The target is a DinB-like domain-containing protein from Bacillaceae.

Target sequence: MQENEKIRAELLQLVEDLSDDELNERVEENSWTIMQVLQHLHLLEKVVAKSISKSLLTDHVNPTSEKPIHLTTDRRKKIDAPPFVSPTEEYITLAEMKIMLEESRSQFIHALSGIPEELLENKSFPHPVFNDLSIKQWIPFIGLHEKRHMKQIEELKGKLSKV

Starting binder, an 82-residue minibinder: MELSREQLKKLLKRMAEAAKEYGGEFYEIFKKLVESKPTEYNYSIIQNYVRDRDIDVKKISEDELANRLAFLFLMAGLMEYQ

In silico complex, binder last:
């Protein structure tokens, strides 16, 4: 979690100097705004946090091997499939998004509180590319996924219309 | 092992119920999907999961299978924009 906190601080620094209008500006057709990228990070963290909390209510375990999650930060491959879970088109302020990100992070930290080490390794959830990841791997995955999207945000910042 | 189209439809409905715990916005996604007729791509996500994890599927309850597939479906849908 310390590395994830560091990455989240860097993510917020990356967007802190942008106006709400810049964050919601669509700079390329058929791509996300910076705010939609932030919303995507929030949604993914929320789903993972809730899945961890839900799994602790059952005895079901599904041990899995370690996966090469470090590949998450490589943006050379992008998925080109029809959307069915989309960030909203709604205008969201940075102040609102900071609250949302804090809420999903708090849910994630709370879900991890007091988990026995055996369950961190023995409970797993399916990842569409890596197959199953243990809770122990989902933790650093959250940070790696944010790092991946920080690169995307840097690209989008370079295309903003202000001078 | 391959699931029939009827089995897939029933599983999607159980997945919608499982998704309620993630939040109302996720339940609505599955509800709309069931109402608008799932695509072959949507069914392939489920079939690939069942095929690729054959050992664990035979030892899993229907509720736990639905929970895991709801999670996978949401992750796949979220990551399609990356």
């Amino acid at each position: 979690m310390q590395e994830n906190e560091k990455i989240r601080a860097e993510l917020l620094q990356l967007v802190e100097d942008l106006s709400d209008d810049e964050l919601n500006e669509r700079v390329e057709e058929n791509s996300w705004t910076i705010m939609q990228v932030l919303q995507h990070l929030h949604l993914l963290e929320k789903v993972v946090a809730k899945s961890i909390s839900k799994s602790l209510l059952t005895d079901h375990v599904n041990p899995t091997s370690e996966k090469p999650i470090h590949l998450t930060t490589d943006r050379r491959k992008k998925i080109d499939a029809p959307p069915f879970v989309s960030p909203t088109e709604e205008y969201i302020t940075l102040a609102e998004m900071k609250i949302m990100l804090e809420e999903s992070r708090s849910q994630f930290i709370h879900a991890l509180s007091g988990i026995p080490e055996e369950l961190l390794e023995n409970k797993s959830f399916p990842h569409p590319v890596f197959n199953d990841l243990s809770i122990k791997q989902w933790i650093p995955f959250i940070g790696l996924h944010e790092k991946r999207h920080m690169k995307q945000i840097e690209e989008l910042k370079g295309k903003l219309s202000k001078v | 092992m391959e699931l029939s189209r009827e089995q897939l439809k029933k599983l999607l409905k159980r997945m919608a119920e499982a998704a309620k715990e993630y939040g109302g916005e996720f339940y609505e996604i599955f509800k709309k999907l069931v109402e608008s007729k799932p695509t072959e791509y949507n069914y392939s996500i489920i079939q690939n999961y069942v095929r690729d994890r054959d050992i664990d599927v035979k030892k899993i309850s229907e509720d736990e299978l639905a929970n895991r597939l709801a999670f996978l479906f949401l992750m796949a849908g979220l990551m399609e924009y990356q």

All structures and binding changes here are computed predictions, not lab measurements.

## Mutant 1: R68E, L74R

This double mutation is predicted to severely compromise affinity. In binder helix 4, R68 forms a salt bridge with target D132 and hydrogen-bonds to the target's S124 backbone, while L74 rests against target V47. The mutant cannot be docked with confidence. Plausibly the glutamate repels D132 and the arginine sits badly on a greasy surface, but the effects aren't separated here. The starting binder remains the working design.

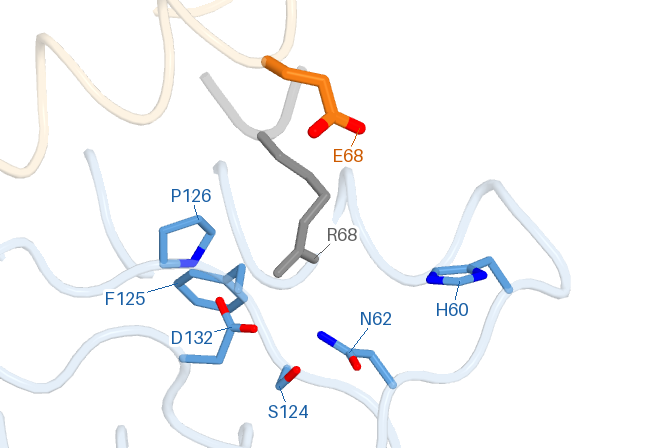
R68E near target S124, P126 and D132, with the old side chain gray, the new one orange and target residues blue. The close-ups each come from a single predicted structure, whose polar contacts are dashed; only those that persist from model to model count as bonds in the text.

## Mutant 2: L74Y, E80I

The pair is modelled as very unfavorable for binding and is dropped. Y74 keeps target V47 and reaches V85, while binder loop position 80 trades target F84 for I79. Meanwhile, F26 in binder helix 2 loses target K46 and V47. The larger ring at 74 may crowd its neighbors, though E80I could share the blame.

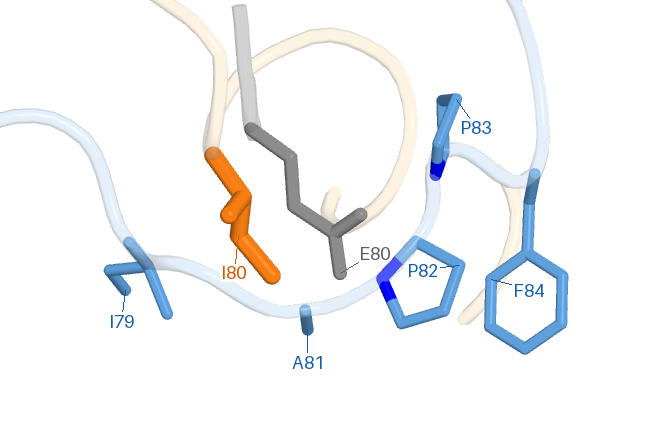
E80I near target I79, P83 and F84.

## Mutant 3: I29V, R68P, A76E

Given these substitutions, the binder is expected to bind far worse, so none is kept. Beforehand, I29 in helix 2 touches target V85 and A76 in helix 4 grazes target P128; afterward, no reliable pose emerges. Proline is a reasonable suspect, since it cannot pair with target D132 and tends to break helices.

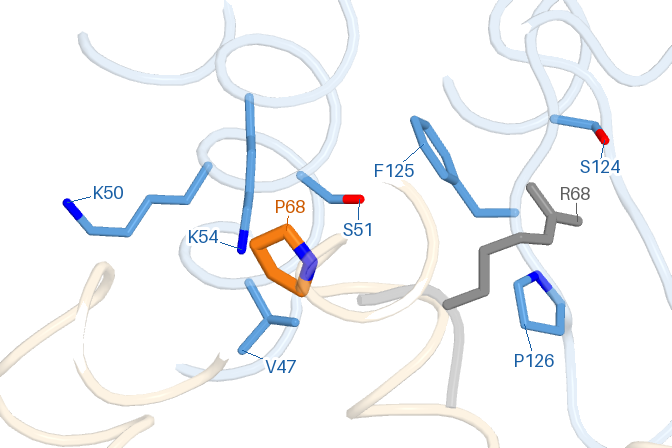
R68P laid onto the working design's pose, near target K54, S124 and P126.

## Mutant 4: I60V

Per the model, I60V probably leaves recognition of the target intact. The binder's loop isoleucine leans on target H60, whereas the shorter valine makes no consistent contact. That interaction seems to contribute little. With nothing gained, the working design keeps I60.

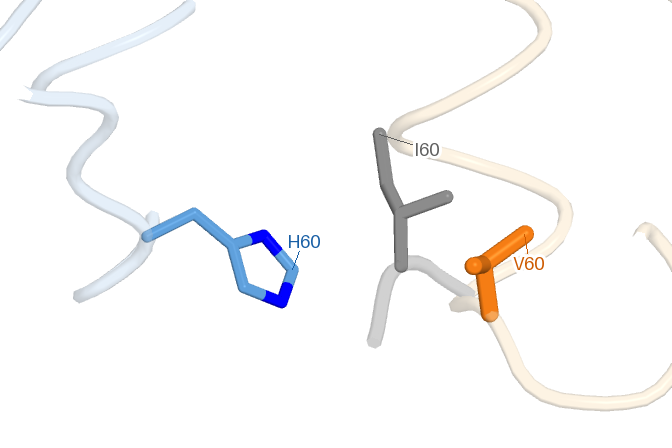
I60V beside target H60.

## Mutant 5: F71V, L72I

These mutations compromise predicted affinity and are left behind. F71, in binder helix 4, sits among target V47, V48, S51, F125, P126 and W138. Valine only skims that patch, and the binder shifts. I72 retains leucine's contacts with target P126 and P128. Two adjacent β-branched residues may strain the helix, so the missing ring need not be the cause.

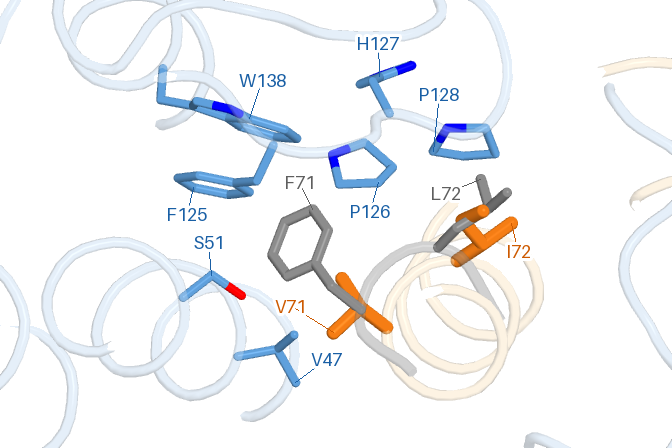
F71V and L72I near target V47, S51, P126 and P128.

## Mutant 6: F71E

F71E is predicted to be about neutral for binding. Glutamate gives up the ring's broad packing and hydrogen-bonds to target S51. Binder M75 picks up target F125, and binder M79 picks up target W138, which may compensate. A residue with many contacts can evidently still be replaceable. The working design is unchanged.

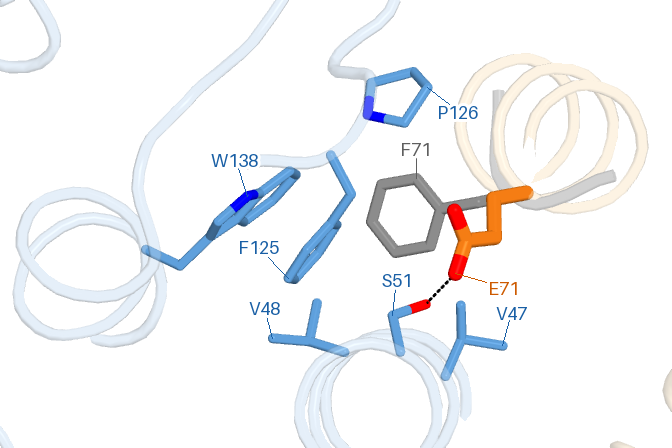
F71E among target V47, S51, F125 and W138.

## Mutant 7: I29R, G77K, L78R

With this trio, the model expects the binder to bind much worse. L78 in helix 4 normally nestles against target L43, L44 and V85, but arginine only brushes target D80 and P83. R29 hydrogen-bonds to the target backbone at F84 and S86, K77 meets target I79, and the pose moves. Added charges probably suit this hydrophobic area poorly, despite the new contacts. None carries forward.

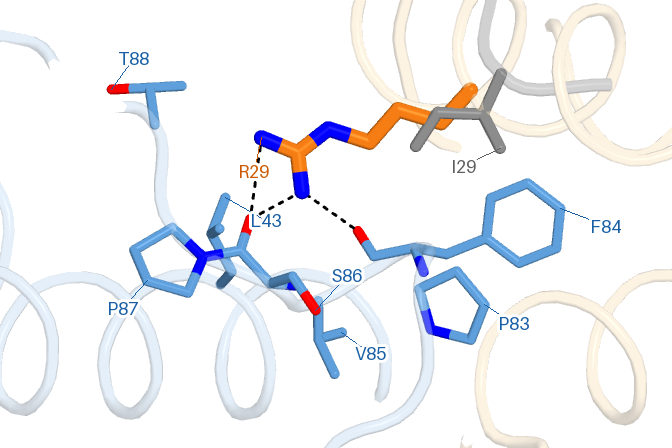
I29R near target F84, V85 and S86.

## Mutant 8: N67Y, L74W

Per the model, this pair probably impairs recognition badly, and it is discarded. In helix 4, Y67 lies against target S51 and K54 but lacks asparagine's hydrogen bond to K54. W74 spreads beyond target V47 to L43, L44 and V85, while binder F26 loses target K46. As with tyrosine, bulk at 74 may disturb the fit, although neither aromatic is tested alone.

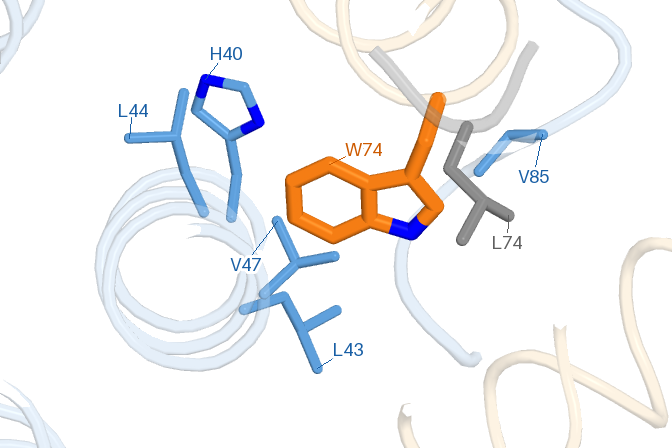
L74W near target L43, L44, V47 and V85.

## Mutant 9: L74R

The L74R mutation alone sharply compromises predicted affinity. Leucine's contact with target V47 gives way to a complex the model cannot confidently place. A long, charged side chain likely fits poorly in this nonpolar spot. This substitution would suffice to explain mutant 1, leaving the cost of R68E unknown. The working design keeps L74.

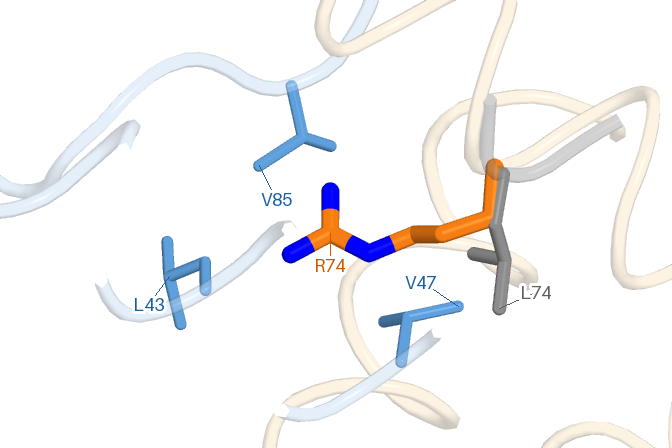
L74R near target L43, V47 and V85.

## Mutant 10: L78V

L78V is computed to be roughly neutral for binding. Valine holds on to target L44, lets go of L43 and V85, and adds H40. A smaller hydrophobic residue appears adequate here, but it offers no advantage and isn't adopted.

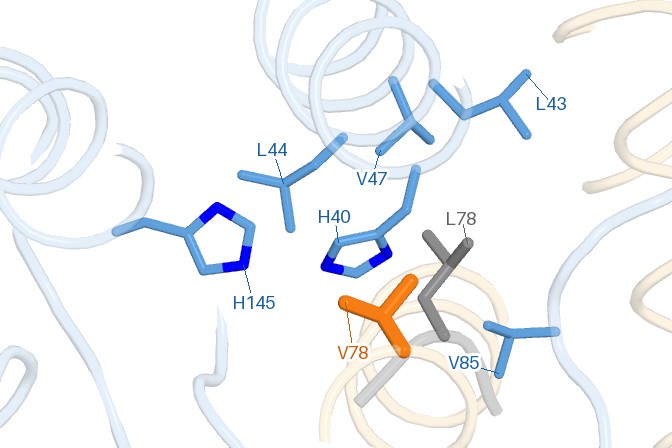
L78V near target H40, L43, L44 and V85.

## Mutant 11: E21D, F71L, L78K

If the binder is given these substitutions, it is predicted to bind worse. D21 in helix 1 preserves the salt bridge to target K54. L71 retains only target F125 from the ring's patch, K78 leaves target L43, L44 and V85, and the binder repositions. Given mutant 7, positive charge at 78 is a plausible but unproven cause. The working design stays put.

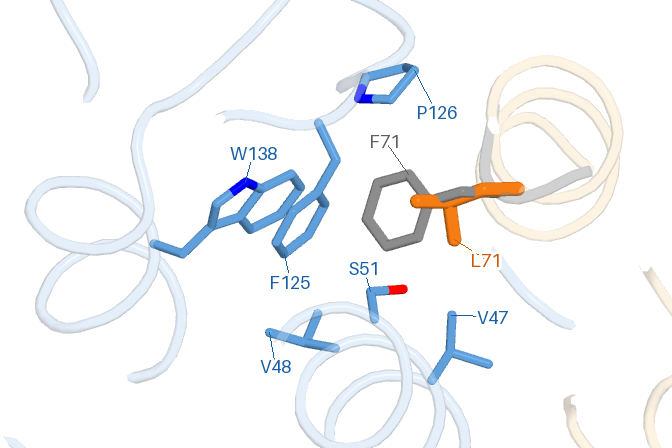
F71L near target V47, F125, P126 and W138.

## Mutant 12: I29M

Per the model, I29M probably enhances recognition of the target. Methionine touches target V85, just as isoleucine does. Elsewhere, binder Y81 gains target F84, while binder E64 loses its hydrogen bond to target H60 and binder R68 slips off target P126. These contacts don't explain the gain. The I29M mutant becomes the working design.

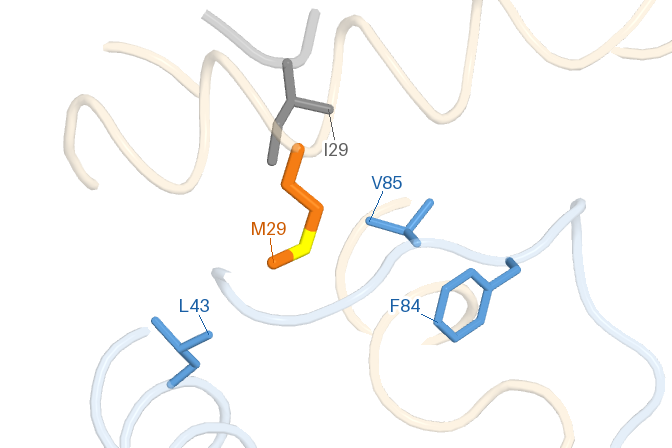
I29M near target L43, F84 and V85.

## Mutant 13: L33Y, Y81G

Together, these mutations boost predicted affinity. In helix 2, Y33 settles against target V85, which leucine hardly reaches. In the binder's tail, G81 gives up tyrosine's contact with target F84 and makes a backbone-to-backbone hydrogen bond with target I79. Binder S36 now meets F84.

Glycine's flexibility may let the tail lie alongside the target loop, while the ring at 33 may fill a gap. Neither is tested separately, and both join the working design.

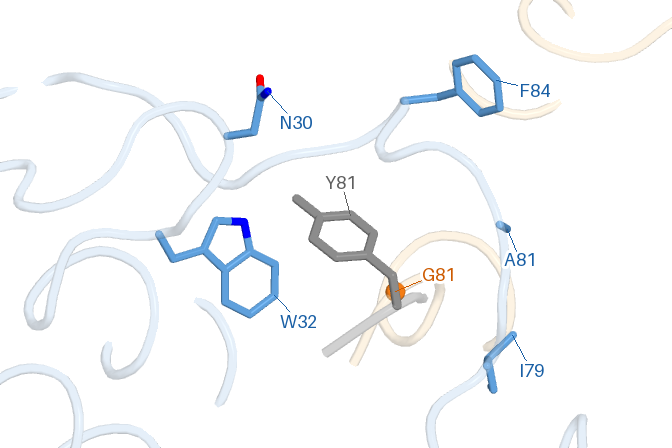
Y81G near target W32, I79 and F84.

## Mutant 14: F26R, G77P

This combination is predicted to be strongly unfavorable for binding. F26 lies across target L43, K46, V47 and K50, and arginine keeps only L43 and V47. The neighboring salt bridge from binder E25 to target K46 also disappears. P77 presses more firmly on target V85 than glycine does, but may distort helix 4, where R68 loses its hydrogen bond to target S124. Either substitution could be responsible, and neither is kept.

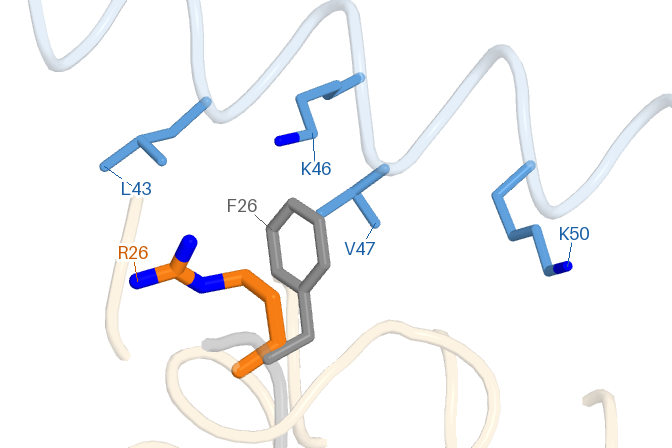
F26R near target L43, K46, V47 and K50.

## Mutant 15: M29I, Y49F, L74I

Given these three, the binder is expected to bind the target better. Position 29 returns to isoleucine and still touches target V85. In helix 3, F49 lacks the hydroxyl but stays against target P126. I74 contacts target V47 more lightly than leucine does. Nothing in these contacts clearly accounts for the gain, so the credit goes to the set, which carries forward.

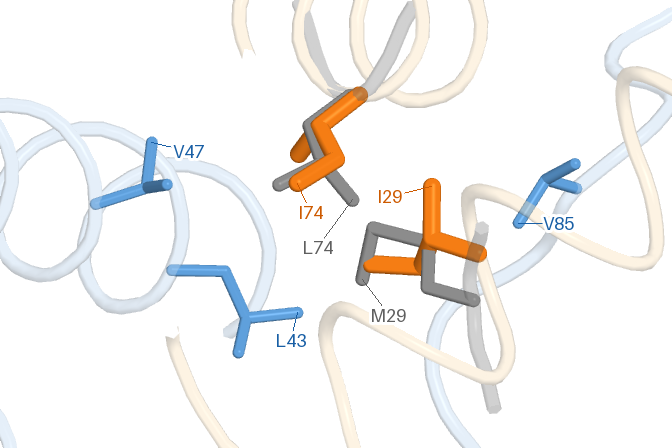
M29I and L74I near target L43, V47 and V85.

## The resulting design

Mutant 15 is the best overall, with a confidently modelled interface and far better predicted binding than the start. Its net substitutions are L33Y, Y49F, L74I and Y81G.

Final sequence: MELSREQLKKLLKRMAEAAKEYGGEFYEIFKKYVESKPTEYNYSIIQNFVRDRDIDVKKISEDELANRLAFLFIMAGLMEGQ

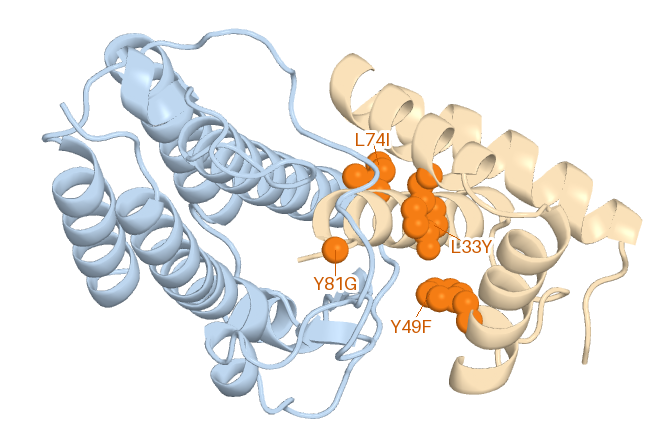
The final complex, target pale blue and binder pale orange, with side chains that differ from the start as orange spheres.

## What this target wants

The predictions favor a largely hydrophobic center. Binder F26, M75, L78 and M79 cover the target helix bearing L43, L44 and V47, while binder F49, F71 and L72 meet the target around P126. Position 71 tolerates glutamate and 78 tolerates valine. Position 29 takes isoleucine or methionine, and 74 does best with leucine or isoleucine.

Around that center, the favored design keeps salt bridges from binder E21 to target K54, binder E25 to target K46, and binder R53 and R68 to target D132, though none is tested in isolation. Tyrosine at 33 paired with glycine at 81 is also favored, with the tail's backbone bonding to target I79, through binder Q82 in the final model.

The clearest thing to avoid is arginine at 74. On evidence from combined substitutions only, the predictions also disfavor aromatics at 74, positive charge at 26 or 78, and proline in helix 4.